Mutating a nanobody against a NIPSNAP domain-containing protein

The target is a NIPSNAP domain-containing protein from Ktedonobacterales: MIITHIQYTVRAEYAAENQKYIRRILEDLRTLGRTDIGSSIFVKEDGKTFLHFLFCEHEEAEQTFFQLGSLQAWRTALVESSPEVPLTAPTRLSVVGSTAKLL

The starting binder is a nanobody, numbered sequentially along its chain: DVQLVESGGGLVQAGGSLRVSCAASGRAYILPAMGWFRQAPGKEREFVAAIIWSSGRTYYADSVKGRFTISRDSAKNTVYLQMNSLKPEDTAVYYCAAAFNLSSFSEFKASDFDYWGQGTQVTVSS

Structure prediction before any mutation:
């Protein structure tokens, strides 16, 4: 399993727009209907720091996700919004353990 | 986990042409943009060209516009820089670079690029 993590902080006035882009990404994932791709996205209590987790069974699944037009649109708009803490290259995580299924 | 390997550099006469290639390996599919920078002896690394992977849209430094063409081969995760009408001032080490963060499409700085190749020497003799 491949687990990918992204974190960034948007300007407060951009937070609602960022969530709109995120909802489009999630809609596209649901339309794909893939059981080998999952995503969970959270915002911290400040309302503007976002954490994205991507779960893929293999690299082809990860590649399919990163090629989504809605993901690319989100990334472009985020960069143009001049976030308070910018997006960085995605990091990979290793599973230490889980009490629930990740996919 | 992304590696960039340049090839195709060499010696060429002024007015000639040369094509350099950059093959990306590993998780290359996370990269929305790839490009070329160059560094002449005693100078800072300068932007040459970039291509946006999803759209194929291209960008060029003014000094090479109309002479150089960047292109891609998506199946091979490779970008090419076709350099025509070469001048002695084009002599430099050419570096392939790739970015996860898309910066403004009006400029590309070296600090915007996360991954770099080893460089390939291009020498243009008069």

Every structure and every statement about binding here comes from computation rather than experiment.

Trial 1. The binder mutations I30S, F100W and S103F, compared with the reference (the best design so far, here the starting one), are predicted to reduce affinity. In the reference, Ile30 in CDR1 rests on the target's Phe66 and Pro90, while Phe100 in CDR3 sits among Ile6, Phe66, Arg75 and the loop from Leu87 to Pro90. Binder Ser103 just grazes target Val79. Serine at 30 gives up hydrophobic surface, which may matter, but the mutant cannot be placed reliably, so we have no new contacts to examine. The reference stays.

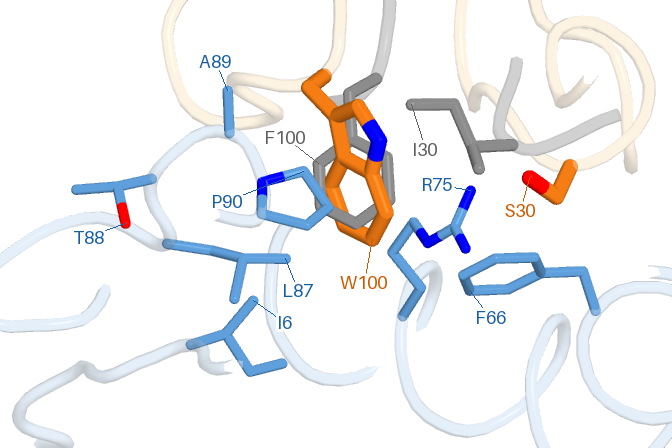
F100W and I30S beside target Phe66, Arg75 and Pro90, with old side chains in gray, new ones in orange and target residues in blue. Here and below, any dashes link polar atoms that lie close in one sampled model; the description keeps to bonds found in a majority of the models.

Trial 2. What R27Q and S54T do, basically, is reduce predicted binding. The binder's Arg27, in CDR1, forms a salt bridge with target Glu62, although it also lies against the like-charged Arg92. Ser54, in CDR2, only brushes target Gln72. Neutral glutamine cannot keep the salt bridge, a plausible cost, but again there is no dependable model of the complex. We keep neither mutation.

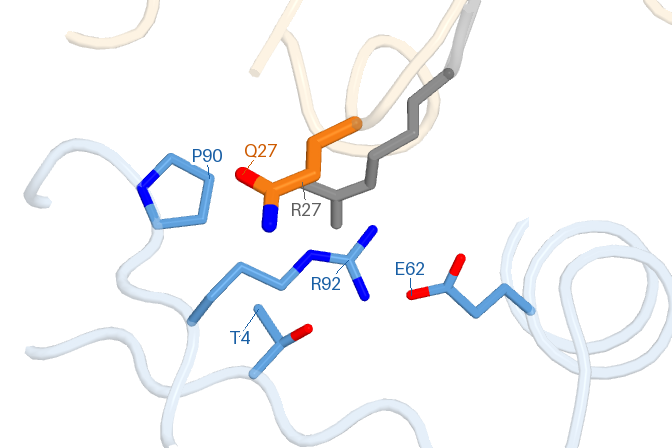
R27Q with target Thr4, Glu62, Pro90 and Arg92.

Trial 3. The binder with F100W, N101Y and S104D, all in CDR3, is predicted to underperform the reference. Its original Asn101 hydrogen-bonds to the backbone of target Leu87, and Ser104 lies at the edge of target Val79. The mutations add two bulky rings and a negative charge near a largely hydrophobic surface. With the mutant's position uncertain, we cannot tell which is responsible, and we set all three aside.

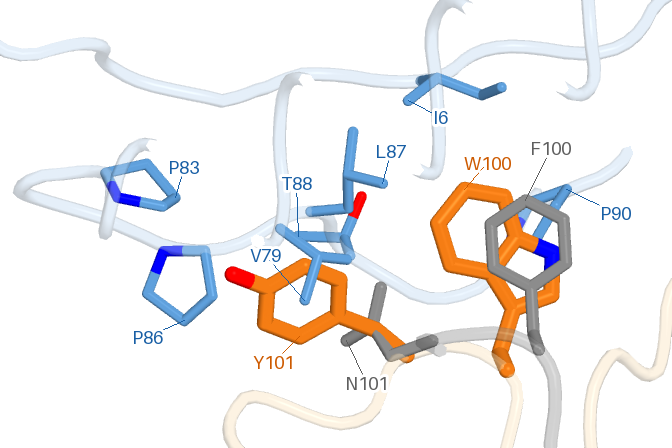
F100W and N101Y near target Ile6, Val79 and Leu87.

Trial 4. Next come P32F, F100W and N101L, and modelled affinity rises sharply over the reference. In CDR1, Pro32 touched only the target's Arg75, whereas phenylalanine extends along that helix to Thr76 and Val79. Binder Trp100 occupies the old phenylalanine site, reaching target Trp74 while giving up Phe66 and Thr88. Leu101 trades the hydrogen bond for contact with target Arg75, Leu78 and Val79, and still meets Leu87. Binder Tyr29, Ser54 and Leu102 gain contacts too. Broader hydrophobic coverage probably helps, though no single mutation can take the credit. All three go into the new reference.

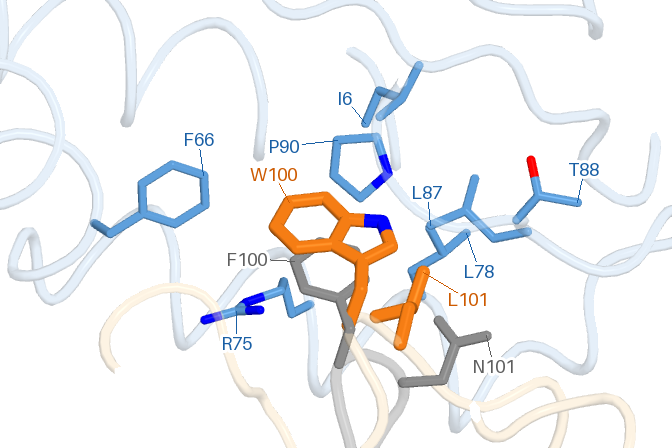
F100W and N101L among target Ile6, Arg75, Leu78 and Leu87.

Trial 5. F105L and K109P, set against this new reference, are predicted to lower affinity. The binder's Phe105, in CDR3, spans Thr76, Val79 and Glu80 on the target helix. Leucine reaches only Val79, and binder Leu102 loses its own contact with that valine. Position 109 has no lasting contact with either side chain. The smaller footprint at 105 is the visible loss, though proline could also alter the loop. We drop both.

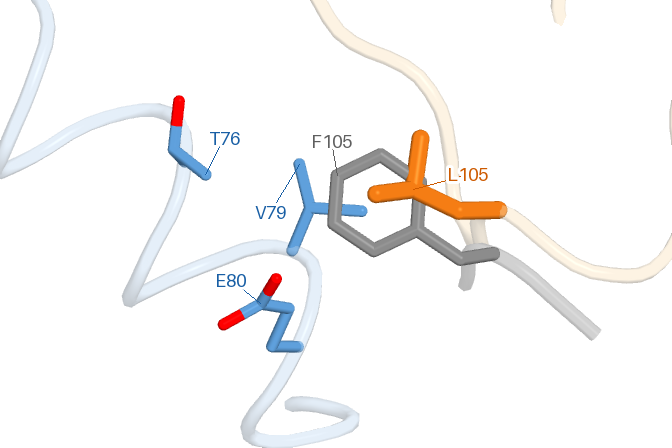
F105L against target Thr76, Val79 and Glu80.

Trial 6. The effect of L101K, S103R and S104G is a large drop in computed binding. Binder Lys101 keeps target Leu87 but loses Arg75, Leu78 and Val79, while positions 103 and 104 remain marginal. The binder's Leu102, Phe105 and Asp114 each lose a contact as well. Two new positive charges beside a hydrophobic patch and the target's Arg75 are probably a poor match, and glycine may loosen the loop. The reference is unchanged.

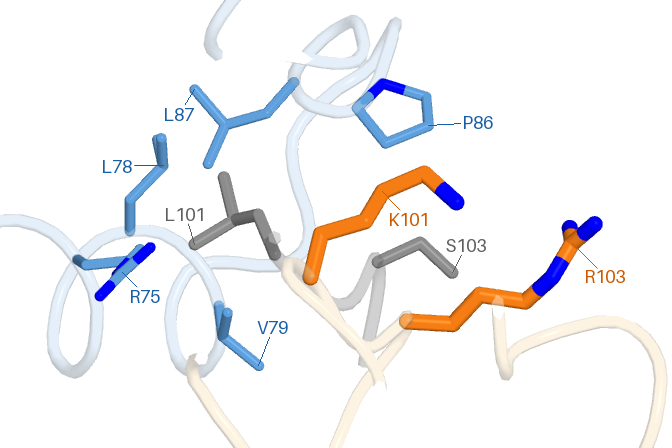
L101K and S103R near target Arg75, Leu78, Val79 and Leu87.

Trial 7. The binder with Y29K, F32L and L101G is expected to bind less well than the reference. Its Tyr29, in CDR1, hydrogen-bonds to target Glu59 and Glu62 and lies against Gln63 and Phe66. Lysine keeps only Gln63, so a positive charge near glutamates does not guarantee a salt bridge. Binder Leu32 reaches only Arg75, and Gly101 hardly meets Leu87. Binder Ile30 and Ser103 pick up contacts with target prolines, but these apparently do not compensate. We discard this variant.

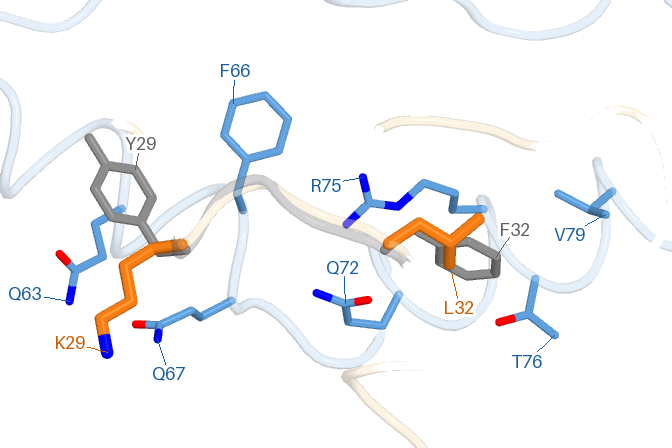
Y29K and F32L with target Gln63, Phe66, Arg75, Thr76 and Val79.

Trial 8. With R27F, W100F and F105Y, predicted affinity falls far below the reference. Binder Phe27 touches target Glu59 and Arg92, but the salt bridge to Glu62 is gone. Phe100 keeps the backbone hydrogen bond to target Arg75 and regains Phe66, yet no longer lies against Trp74, Arg75 or Ala89. Tyr105 loses target Thr76. Even the swaps between aromatic residues change the fit, and any of these losses could contribute. None of the three is kept.

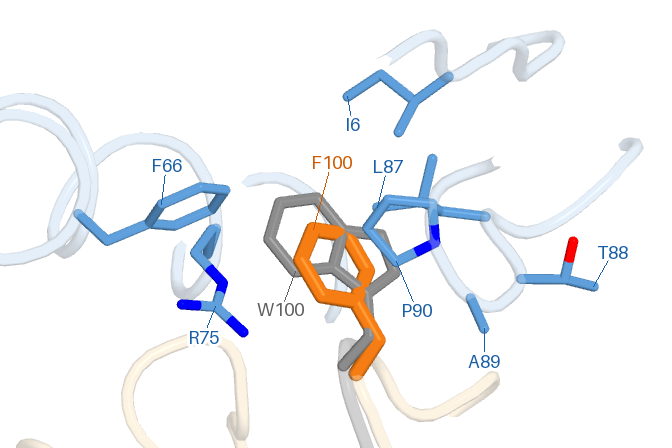
W100F among target Ile6, Phe66, Arg75, Leu87 and Pro90.

Trial 9. W53T, L101Y and F105I are predicted to weaken affinity relative to the reference. Binder position 53, in CDR2, has no stable contact before or after. Tyr101 gives up target Arg75 but reaches Pro83 and Pro86, so it remains well engaged. Ile105, however, loses its hold on the target helix, and binder Leu102 comes away from Val79. The loss at 105 looks the likeliest cause, and we keep the reference.

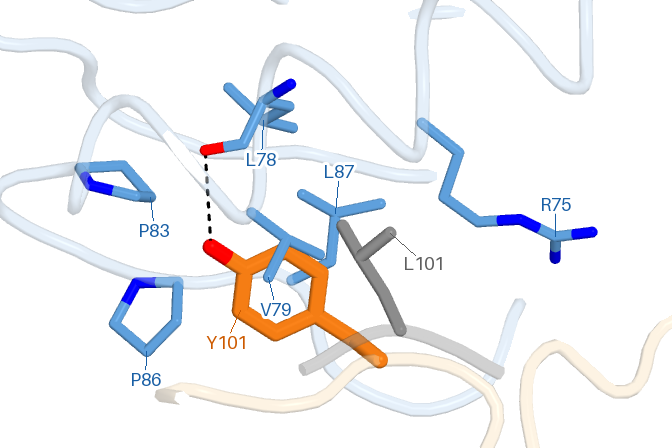
L101Y with target Leu78, Val79, Pro83, Pro86 and Leu87.

Trial 10. What Y29Q and W100H do in the model is weaken binding. Binder Gln29 still hydrogen-bonds to target Glu62, but loses Glu59 and Phe66. His100 keeps the backbone hydrogen bond to target Arg75, yet its ring meets only Ala89 and Pro90, leaving Ile6, Trp74 and Leu87 behind. This suggests that these hydrogen bonds are not enough without the broad surfaces of the larger rings. Neither mutation carries forward.

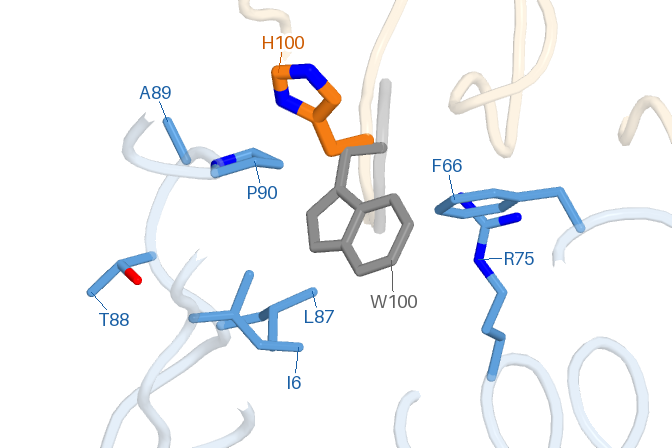
W100H near target Ile6, Arg75, Leu87, Ala89 and Pro90.

Trial 11. The binder with W53T and L101G is predicted to outbind the reference. Position 53 still has no stable contact, and Gly101 gives up leucine's contacts for a faint touch on target Leu87. Binder Ser103 now rests on target Pro86, while Tyr29 loses Glu59. These contacts do not explain the gain, though glycine may let CDR3 settle differently. Each mutation appeared earlier in a losing combination, and neither is tested alone. Together they give us the new reference.

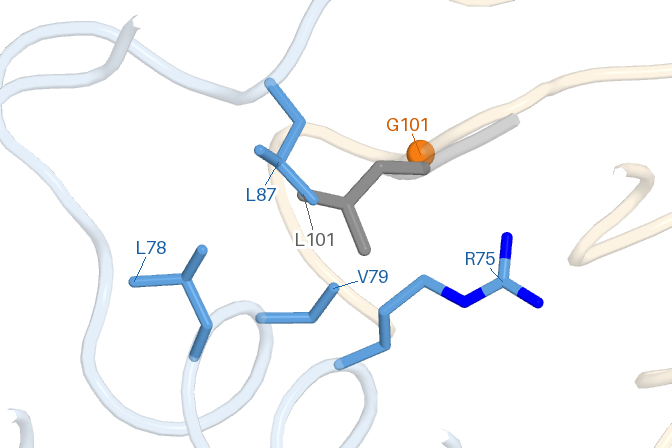
L101G beside target Arg75, Leu78, Val79 and Leu87.

Trial 12. Now we take Y29K, L31D and F32Y, all in CDR1, and computed affinity drops steeply from the reference. Binder Lys29 holds none of tyrosine's contacts with target Glu62, Gln63 and Phe66. Asp31, like leucine before it, only skims target Arg75, and Tyr32 keeps the same partners as phenylalanine. Binder Trp100 also loses a hydrogen bond that it makes, in the current reference, to the backbone of target Thr88. Position 29 shows the clearest damage, though the other two may contribute. The reference stands.

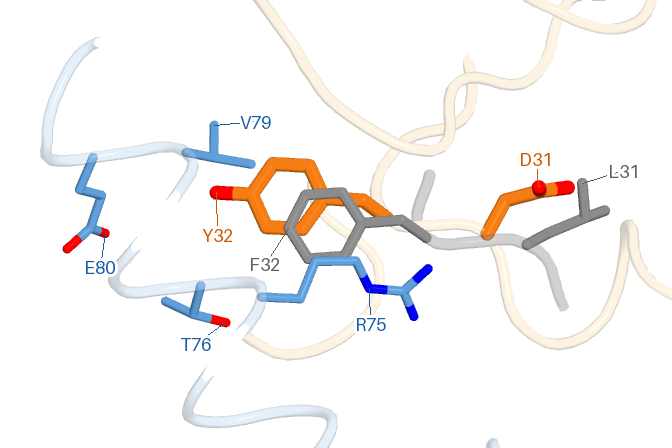
F32Y and L31D near target Arg75, Thr76 and Val79.

Trial 13. Y29G, L102G and F105L, compared with the reference, are predicted to reduce affinity greatly. Without a side chain, binder position 29 loses its hydrogen bond to target Glu62 and only brushes Gln63 and Gln67. Gly102 gives up leucine's firm contact with target Val79, and Leu105 keeps Val79 and Glu80 but misses Thr76. Both CDR1 and CDR3 lose surface at once, which probably accounts for the size of the drop. We leave these behind.

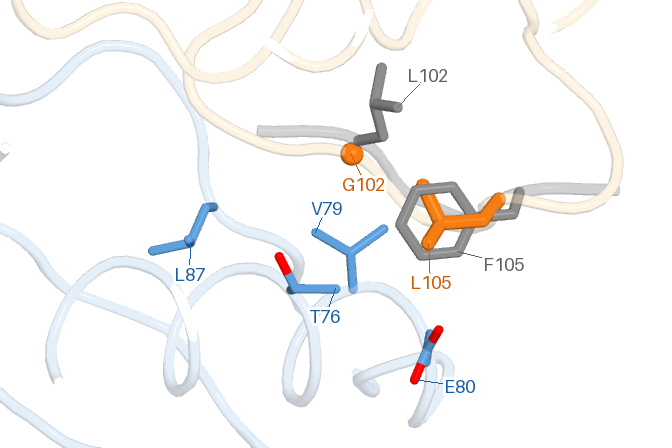
F105L and L102G with target Thr76, Val79, Glu80 and Leu87.

Trial 14. What L102G and F105A do is cut predicted binding severely. Both original binder side chains lie against target Val79; glycine scarcely reaches it, and alanine makes no lasting contact. The effects spread, as binder Phe32 loses Thr76, Ser54 loses Gln72, and Trp100 loses its backbone hydrogen bond to Arg75. With Tyr29 intact this time, we can infer that the hydrophobic pair matters in its own right. We retain Leu102 and Phe105.

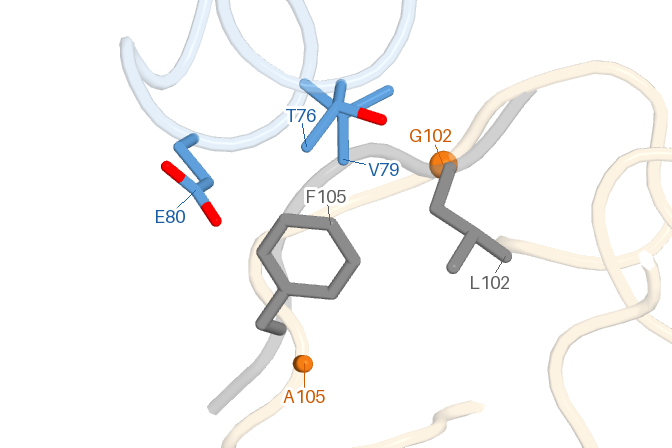
F105A and L102G against target Thr76, Val79 and Glu80.

Trial 15. The binder with S103I, S104P and D114T, all in CDR3, is expected to fall well short of the reference. Ile103 touches target Pro86 just as serine did, Pro104 loses a slight contact with Val79, and Thr114 loosens aspartate's contact with Ala89. These local changes are modest, but binder Trp100 loses its backbone hydrogen bond to Arg75, and Phe105 loses Thr76. Perhaps the rigid proline or branched side chains distort the loop. The reference remains.

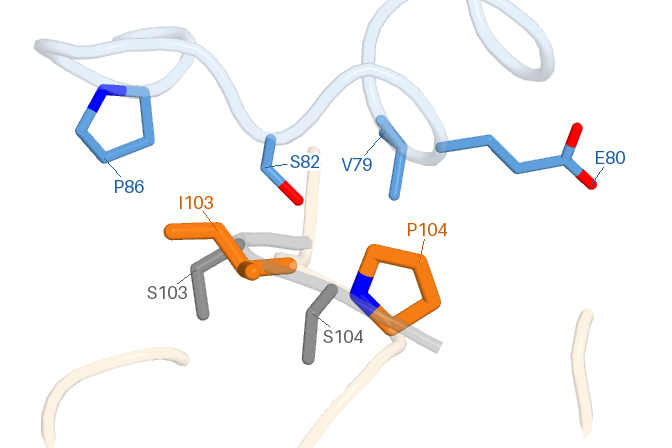
S103I and S104P near target Val79, Glu80, Ser82 and Pro86.

Trial 16. For the variant Y29R, S104W and F105T, modelled affinity is much lower than for the reference. The binder shifts on the target. Its Arg29 forms a salt bridge with target Glu59 but gives up Glu62 and Phe66. Trp104 merely grazes Gln72 and Thr76, Thr105 has no stable contact, and binder Phe32 slips off Thr76 and Val79. The salt bridge, even with new hydrogen bonds from binder Arg27, apparently cannot replace the aromatic contacts. We take nothing forward.

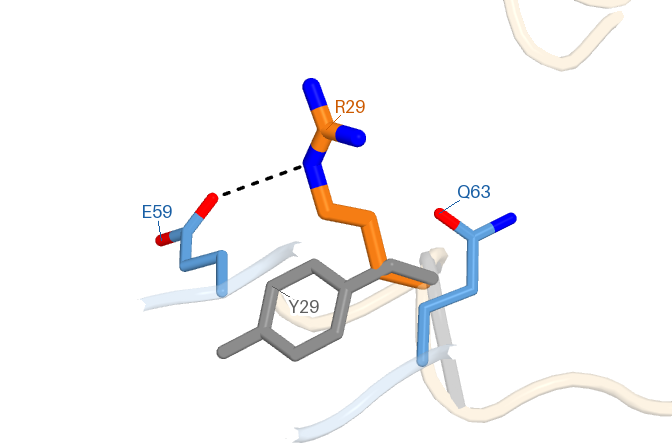
Y29R with target Glu59 and Gln63, showing the old binder overlaid on the new pose.

Trial 17. G101P and F105I are predicted to lower affinity substantially from the reference. Binder Pro101 makes firmer contact with target Leu87 than glycine did, but Ile105 only skims Val79 and Glu80. Binder Leu102 and Asp114 also lose their hold on Val79 and Ala89. As in trial 9, isoleucine seems unable to stand in for the flat ring, and proline may restrict the backbone too. Both are dropped.

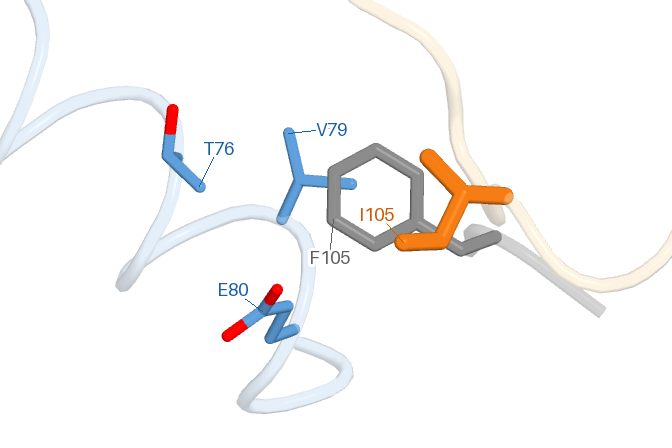
F105I beside target Thr76, Val79 and Glu80.

Trial 18. What Y29R and G101L do, basically, is reduce predicted binding by a wide margin. Binder Arg29 hydrogen-bonds to target Gln63, forms no salt bridge, and loses Glu62 and Phe66. Leu101 recovers its contacts with target Arg75, Leu78, Val79 and Leu87, while Trp100 loses contact with Thr88. Losing tyrosine is a likely cost, but this also reverses part of trial 11, so we cannot separate the two. The reference holds.

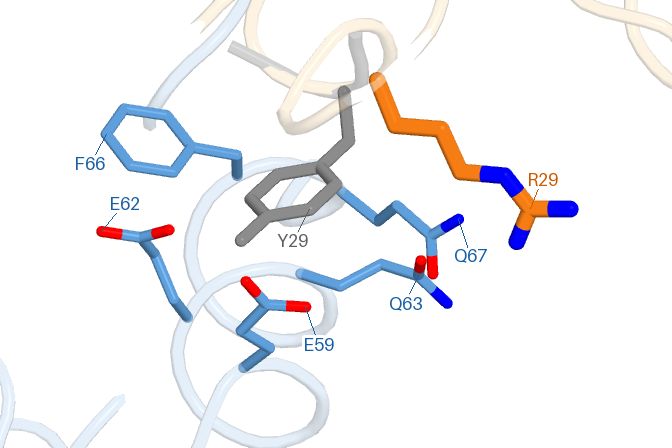
Y29R among target Glu59, Glu62, Gln63, Phe66 and Gln67.

The best design overall comes from trial 11. It carries P32F, W53T, F100W and N101G, has a confidently modelled interface, and is predicted to bind far better than the starting nanobody.

Its sequence is: DVQLVESGGGLVQAGGSLRVSCAASGRAYILFAMGWFRQAPGKEREFVAAIITSSGRTYYADSVKGRFTISRDSAKNTVYLQMNSLKPEDTAVYYCAAAWGLSSFSEFKASDFDYWGQGTQVTVSS

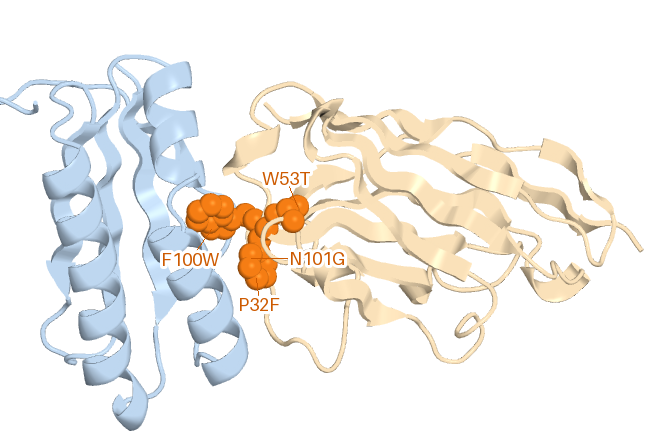
The whole final complex, with the target in pale blue, the binder in pale orange and the side chains that differ from the start as orange spheres.

So what does this target want from a binder? Every trial changes several residues, so these are inferences, but the predictions favor broad aromatic contact. At the center, binder Trp100 lies among target Ile6, Phe66, Arg75 and the loop from Leu87 to Pro90, and hydrogen-bonds to Arg75 and Thr88. Along the target helix, the binder's Phe32, Leu102 and Phe105 cluster around Val79, with both rings also reaching Thr76. In CDR1, the favored residues are Tyr29, offering a ring to target Phe66 and a hydrogen bond to Glu62, hydrophobic Ile30 against Phe66 and Pro90, and Arg27 for its salt bridge to Glu62.

Binder position 101 need not be filled: glycine, together with Thr53, is predicted to do better than leucine with Trp53. The predictions disfavor variants that replace Tyr29 or Phe105, shrink Trp100 or Leu102, or put charges or prolines into the stretch from 101 to 104. They favor keeping the aromatic residues seated together over adding an isolated contact or salt bridge.